Biochemist: The target is bacterial thioredoxin: MNKSFEDLIRESEQPVLVDFWAEWCGACRMMYPVIRQIAATYKGRLITIKINVDRKPVIATQYQIAGIPTVMLFHRGKVMMRLSGVRSFDALRRELEKHLPLSSV
The starting antibody Fv, with heavy (HC) and light (LC) chains each numbered sequentially, is: VH: QVQLVQSGAEVKKPGASVKLSCKASGYTSTSGLMHWVRQAPGQSLEWLGWITPDYDKRQYSQKFQDRVTITRDTSARTSYMELSSLRSGDTAVYFCARSVPDEPTSSASYWGKGTLVTVSS VL: DIQMTQSPDSLAVSLGERATINCKSSQSLSLGDTKLNILAWYQQKPGQPPKVLIYWGSNRASGVPDRFSASGSGTDFTLTISSLQAADVAVYYCHQDLNYPVTFGQGTKVEIK

Predicted structure:
Amino acid sequence: MNKSFEDLIRESEQPVLVDFWAEWCGACRMMYPVIRQIAATYKGRLITIKINVDRKPVIATQYQIAGIPTVMLFHRGKVMMRLSGVRSFDALRRELEKHLPLSSV
Amino acid sequence: QVQLVQSGAEVKKPGASVKLSCKASGYTSTSGLMHWVRQAPGQSLEWLGWITPDYDKRQYSQKFQDRVTITRDTSARTSYMELSSLRSGDTAVYFCARSVPDEPTSSASYWGKGTLVTVSS
Amino acid sequence: DIQMTQSPDSLAVSLGERATINCKSSQSLSLGDTKLNILAWYQQKPGQPPKVLIYWGSNRASGVPDRFSASGSGTDFTLTISSLQAADVAVYYCHQDLNYPVTFGQGTKVEIK
């Protein structure tokens, strides 16, 4: 059921940042520009995707998503970071830098 | 260029039901919410509920939950709102309004022109 | 439910003068450590649907003239029209969609004096 998601987070050479959201979530709309800015800043170092918890409820249950927005960082099948609630670009970037692999370029 | 085209005015007797439509055209995604909101003459706006455009999720205002049904036809890009057991206090203009998730704005960025429903004996 | 209360109910202002509309919510509309509030302002002209002017407390929607501005945080918010034009005659509503049900203020009618 969620095989393509599990394949992505297991097989990706780059870390994968996942934004868990839903249409009814007013606070989630505020994360849209933050996630866009993160994606632009970390192009080539990070994959960003969004998971709608209503469209993919099995994934949301598997990772125990109790509230949204929730942001998770995956690398090679492991959960590296989980943050609940809205974060500014600077706050999210600071947390990401704690977990991202050092770049050789 | 989202446009919301609503069905025409209705005149109803107390106790009847009305079913209104709202068709989205122009650039639209399959995500976002369609809201239904009404405005009685000279009064403020009153939220009735929302429906997702392409999967099965909806929420109704507690005030209306026993009388309102919001449905959709995804292939026609159309939402419907049915209000039953009409009474004179239901006389209002009924609007559909939609968010677009890719736009960082309010949940009701695009509005239809409204449909007048008149309930009179 | 979050109640939204506007003042005044109506306002008559001379052309070119400043119009000020206040809105108070029964609960804070602020989000966490952000400086943003889940509050919008709408303009409605006779026979027309509402049009969004301001979102997230202070951001002007696309195409909205810069004579419209908004401020406030938490529970107290203000919409300002710095130099009233004839086209600004309308009813103005504040609106929150932080919690359901979505709620609107009772409206403020702005007229030319």

Structural biologist: Every structure and binding effect here is predicted, not measured.

Biochemist: The first step pairs HC Y55N with LC I38A. What happens?

Structural biologist: HC Tyr55, in CDR-H2, hydrogen-bonds to target Glu23 and rests against Asp54 and Arg55, while LC Ile38, in CDR-L1, touches target Met30. The pair is strongly disfavored by the calculation, and no reliable binding pose emerges. Both replacements are smaller, so lost packing is plausible, but either could be responsible.

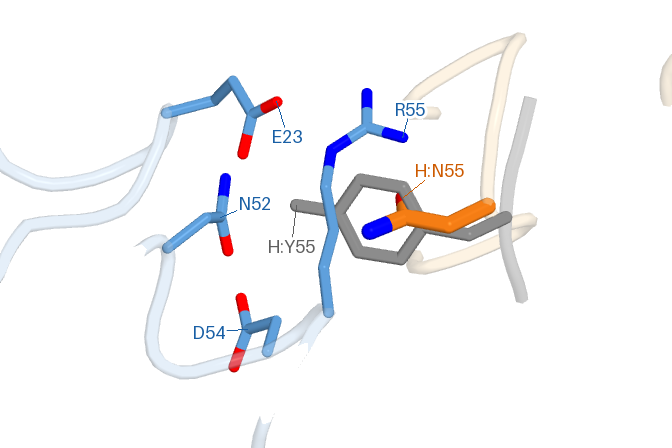
HC Y55N, laid onto the earlier design's pose, near target Glu23, Asp54 and Arg55, with the old side chain gray, the new one orange and target residues blue. Dashes in these pictures mark polar contacts in a single prediction; only those that persist from model to model count as bonds in the text.

Biochemist: What about HC S31E?

Structural biologist: HC Ser31 only grazes target Glu23 and Arg55. The modelled interaction is essentially unchanged. The glutamate reaches target Trp21, apparently to little benefit, and the starting design remains the running best.

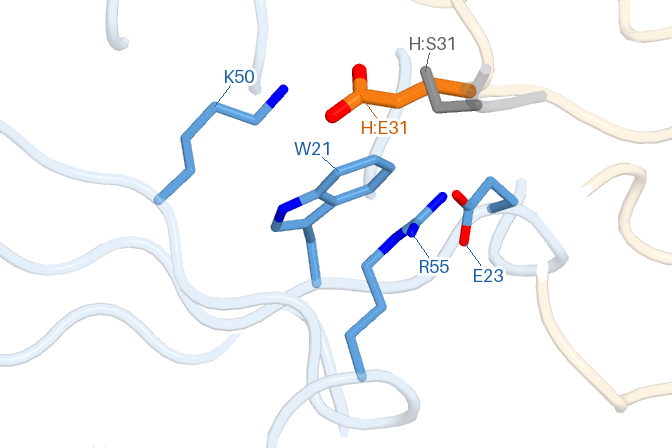
HC S31E with target Trp21, Glu23, Lys50 and Arg55.

Biochemist: And LC D97G?

Structural biologist: LC Asp97, in CDR-L3, forms a salt bridge with target Arg29. With glycine, the modelled interaction gets much weaker, and the complex cannot be placed with confidence. Losing the arginine's charge partner is the likely cause, though glycine may also loosen the loop.

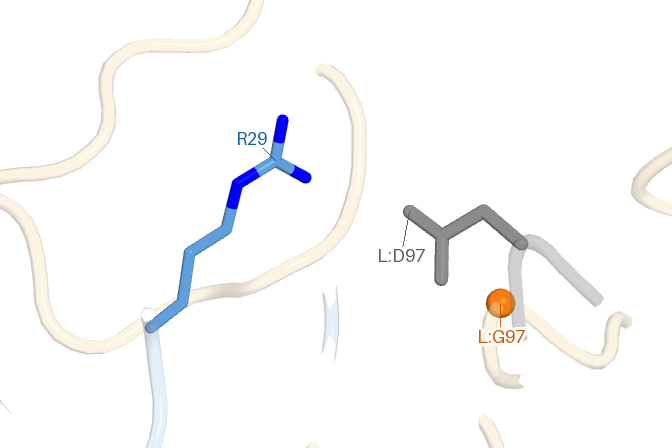
LC D97G with target Arg29.

Biochemist: How do HC K57S, HC S106A and LC I38H fare together?

Structural biologist: HC Lys57 makes a salt bridge with target Asp54, HC Ser106 brushes target Arg29, and LC Ile38 meets target Met30. The calculation heavily disfavors the set, leaving no trustworthy pose. It removes a charge pair and puts a polar ring where a hydrophobic contact was; either might be costly.

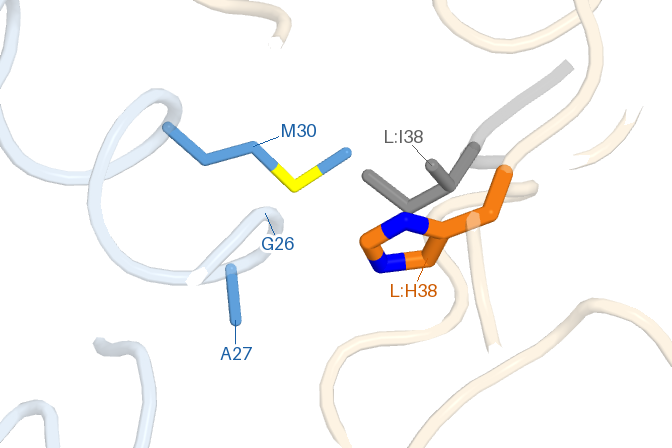
LC I38H, laid onto the earlier design's pose, near target Gly26, Ala27 and Met30.

Biochemist: Next come HC W50I, D54E and P101I.

Structural biologist: HC Trp50 lies against target Trp24, HC Asp54 pairs with target Arg55, and HC Pro101 touches target Trp21. The modelled interaction gets far weaker, with no dependable pose. Losing the contact between tryptophans is one suspect, but a longer acid or a less constrained CDR-H3 could also matter.

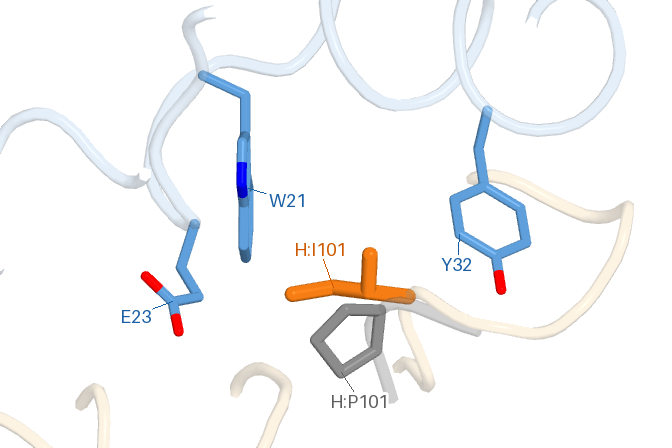
HC P101I with target Trp21, Glu23 and Tyr32.

Biochemist: What if HC W50Q comes with HC S107Q?

Structural biologist: HC Trp50 again starts against target Trp24, and HC Ser107 just skims target Arg29. This too is strongly disfavored by the calculation, and the pose is uncertain. Both variants lacking HC Trp50 fare badly, suggesting its broad aromatic face matters, although neither isolates it.

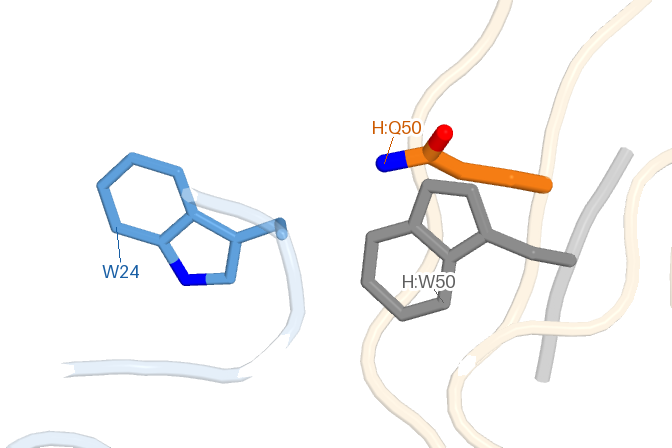
HC W50Q with target Trp24.

Biochemist: What does LC T34Y do?

Structural biologist: LC Thr34 contacts target Val86. The calculation shows no real preference, so the running best is still the starting design. Tyrosine keeps that contact and adds target Val34, Arg87 and Ser88. There seems to be room for a ring, but touching more residues need not improve predicted binding.

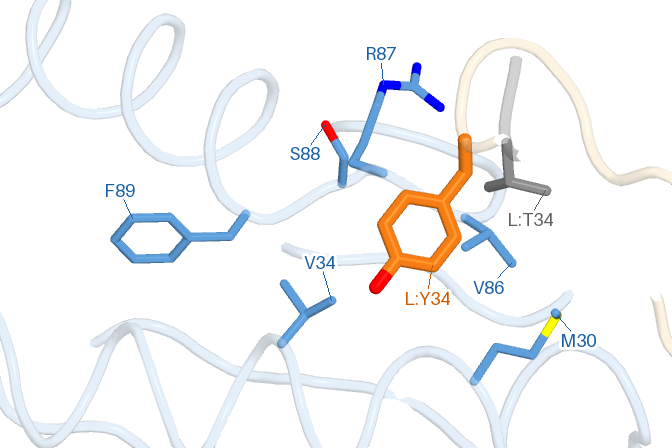
LC T34Y with target Val34, Val86, Arg87 and Ser88.

Biochemist: And HC E103D?

Structural biologist: HC Glu103, in CDR-H3, has no persistent contact with the target. The mutation is favored by the calculation and enters the running best. Aspartate makes no lasting contact either, so the interface does not explain the gain. The shorter side chain might influence the loop's shape.

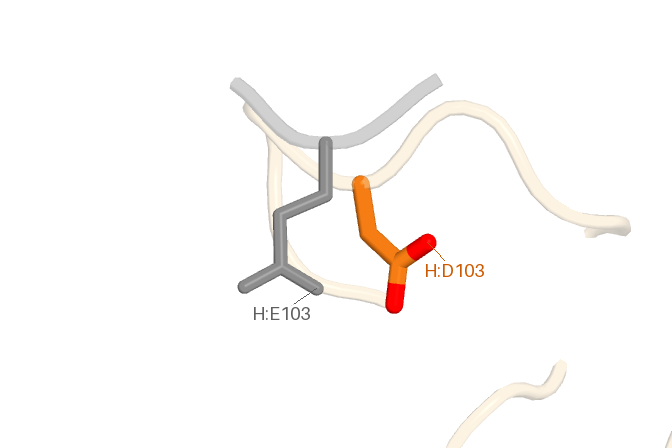
HC E103D, with no target residue close enough to be drawn.

Biochemist: Building on that, what of LC K35G, L36K and I38L?

Structural biologist: In CDR-L1, LC Lys35 makes no regular target contact, while LC Leu36 and Ile38 both touch target Met30. The modelled interaction gets stronger, and all three mutations are carried forward. LC Gly35 stays clear of the target, LC Lys36 still meets Met30, and LC Leu38 reaches target Gly26 and Ala27 as well as Met30. HC Pro101 now sits against target Trp21, and HC Asp102 against target Tyr32. Leucine may fit this helical surface better, but the credit belongs to the set.

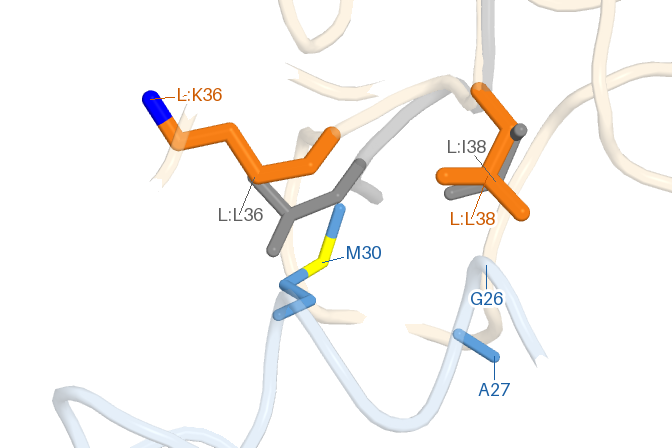
LC I38L and L36K with target Gly26, Ala27 and Met30.

Biochemist: The next step is HC Y55P alone.

Structural biologist: HC Tyr55 supplies the hydrogen bond to target Glu23 and contacts with target Asp54 and Arg55. Proline is disfavored by the calculation. It still touches the latter two but loses Glu23, and neighboring HC Asp54 trades its salt bridge to target Arg55 for a backbone hydrogen bond. Tyrosine's reach and hydroxyl probably matter, consistent with the earlier asparagine variant.

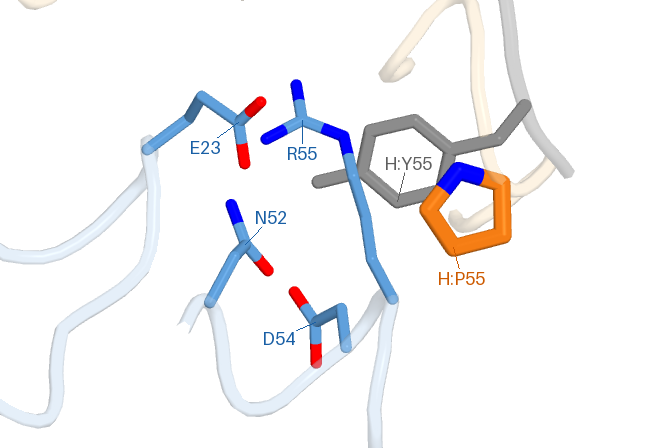
HC Y55P with target Glu23, Asp54 and Arg55.

Biochemist: How about HC S99R with LC K36L and L38D?

Structural biologist: HC Ser99 lightly touches target Arg29, LC Lys36 meets target Met30, and LC Leu38 covers target Gly26, Ala27 and Met30. The modelled interaction gets weaker. HC Arg99 crowds a positive charge against target Arg29, and LC Asp38 retains only Met30. LC Leu36 also touches Met30, and HC Pro104 gains target Tyr32. Charge repulsion and an acid on a nonpolar patch are both plausible penalties.

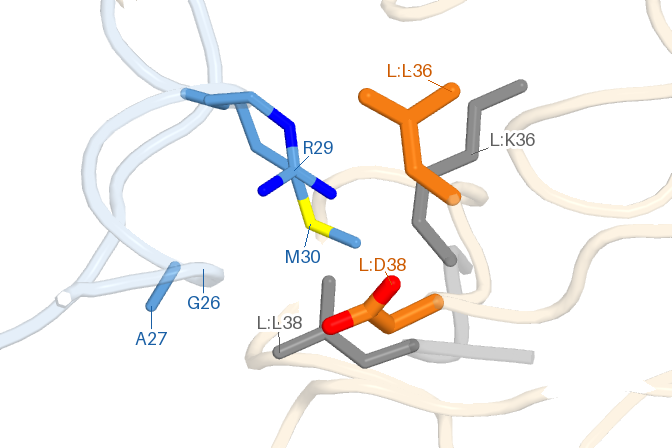
LC L38D and K36L with target Gly26, Ala27, Arg29 and Met30.

Biochemist: And LC L31W?

Structural biologist: LC Leu31 sits against target Ala27 and Met30. The calculation disfavors tryptophan, even though it keeps those contacts and adds target Val86. The contacts offer no explanation; perhaps the bulky ring fits less comfortably.

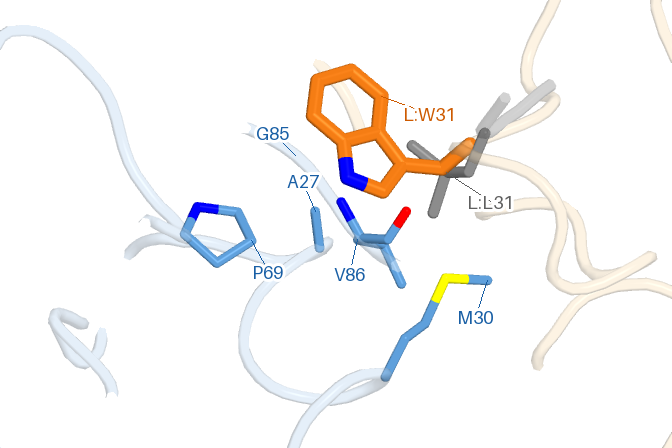
LC L31W with target Ala27, Met30 and Val86.

Biochemist: What follows from HC G32L with LC Y100V?

Structural biologist: HC Gly32 grazes target Glu23. LC Tyr100, in CDR-L3, leans on target Trp24 and hydrogen-bonds to its backbone. Together, the mutations weaken the modelled interaction. HC Leu32 finds no stable contact, and LC Val100 scarcely reaches Trp24. LC Leu31 gains target Val86, but HC Pro101 loses target Trp21. Removing the tyrosine's ring and hydroxyl is a likely cost, though replacing glycine could also strain CDR-H1.

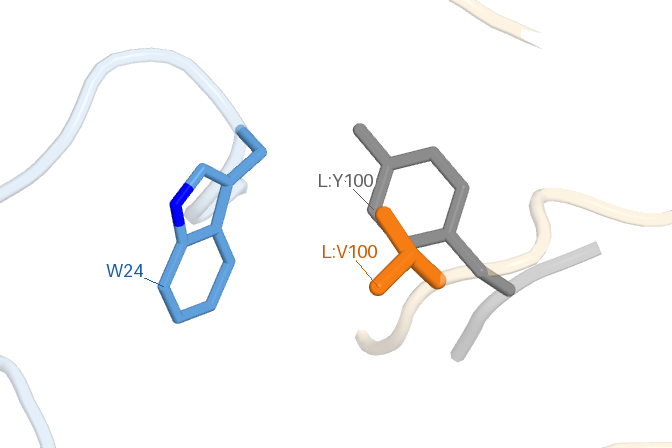
LC Y100V with target Trp24.

Biochemist: Now HC S99T, HC D102G and LC Y100L?

Structural biologist: HC Ser99 brushes target Arg29, HC Asp102 contacts target Tyr32, and LC Tyr100 holds target Trp24. The combination is disfavored by the calculation. Neither HC Thr99 nor LC Leu100 keeps a consistent contact, and HC Gly102 only skims Tyr32. Again an aliphatic residue seems a poor substitute for LC Tyr100, though the other mutations may contribute.

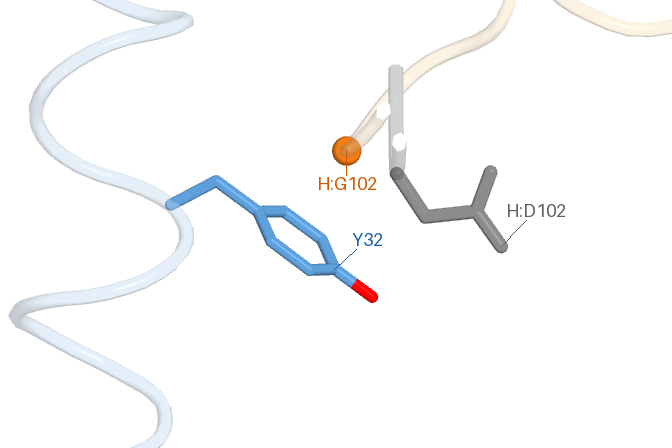
HC D102G with target Tyr32.

Biochemist: What about HC R58K with HC P101F?

Structural biologist: HC Arg58 has no sustained target contact, and HC Pro101 touches target Trp21. The modelled interaction gets stronger, and the pair joins the running best. HC Lys58 remains out of contact. HC Phe101 nestles among target Trp21, Glu23, Cys28, Arg29 and Tyr32, with a backbone hydrogen bond to Arg29. A ring filling that partly aromatic site is the likelier explanation, although it is not tried alone.

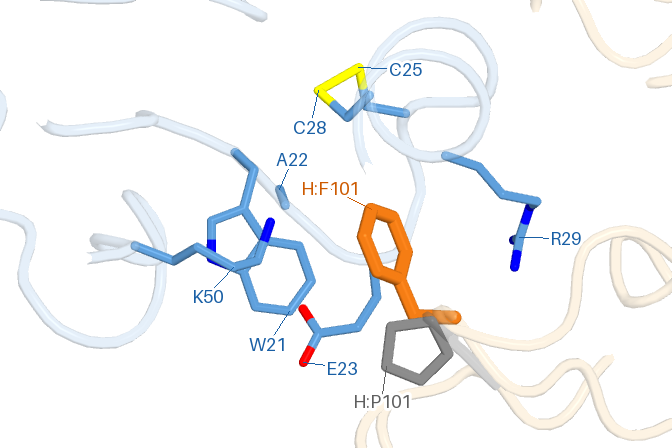
HC P101F with target Trp21, Glu23, Cys28 and Arg29.

Biochemist: Which design is best overall?

Structural biologist: That last one, carrying HC R58K, P101F and E103D with LC K35G, L36K and I38L. Its modelled interaction is much stronger than the starting design's, and its interface is confidently predicted.

Its sequence is: VH: QVQLVQSGAEVKKPGASVKLSCKASGYTSTSGLMHWVRQAPGQSLEWLGWITPDYDKKQYSQKFQDRVTITRDTSARTSYMELSSLRSGDTAVYFCARSVFDDPTSSASYWGKGTLVTVSS VL: DIQMTQSPDSLAVSLGERATINCKSSQSLSLGDTGKNLLAWYQQKPGQPPKVLIYWGSNRASGVPDRFSASGSGTDFTLTISSLQAADVAVYYCHQDLNYPVTFGQGTKVEIK

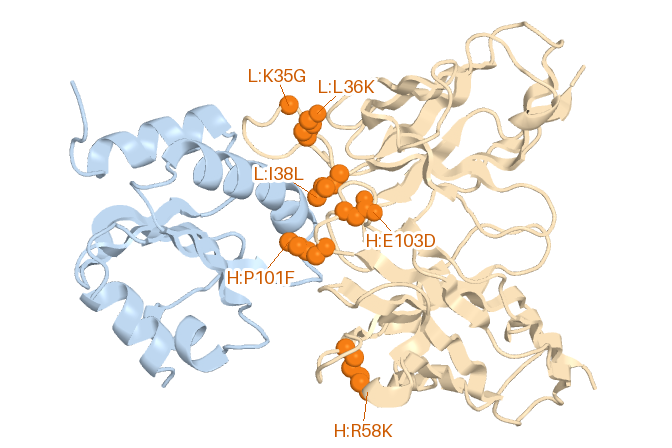
The final complex, with the target pale blue, the binder pale orange and side chains that differ from the start as orange spheres.

Biochemist: So what does this target want from a binder?

Structural biologist: The predictions favor aromatic side chains around its tryptophans: HC Trp50 and LC Tyr100 against target Trp24, and HC Phe101 beside target Trp21 and Tyr32. Around target Gly26, Ala27 and Met30, they favor moderately sized hydrophobic residues, LC Leu31 and Leu38, with LC Trp56 alongside on Met30 and Pro33. Much of this evidence comes from combined mutations.

The polar patch is matched by HC Tyr55 bonding to target Glu23, HC Asp54 pairing with target Arg55, and HC Lys57 pairing with target Asp54. Target Arg29 appears to suit acidic or hydrogen-bonding partners. In the final model it bonds to HC Val100, Phe101 and Ser106; its salt bridge to LC Asp97 is no longer evident, but removing that aspartate from the starting design carries a large predicted cost.

The predictions argue against shrinking the aromatic anchors, placing positive charge beside target Arg29, or putting small or polar residues at LC position 38. Nor do they reward bulk for its own sake: tyrosine at LC position 34 brings no predicted gain, and tryptophan at LC position 31 is disfavored.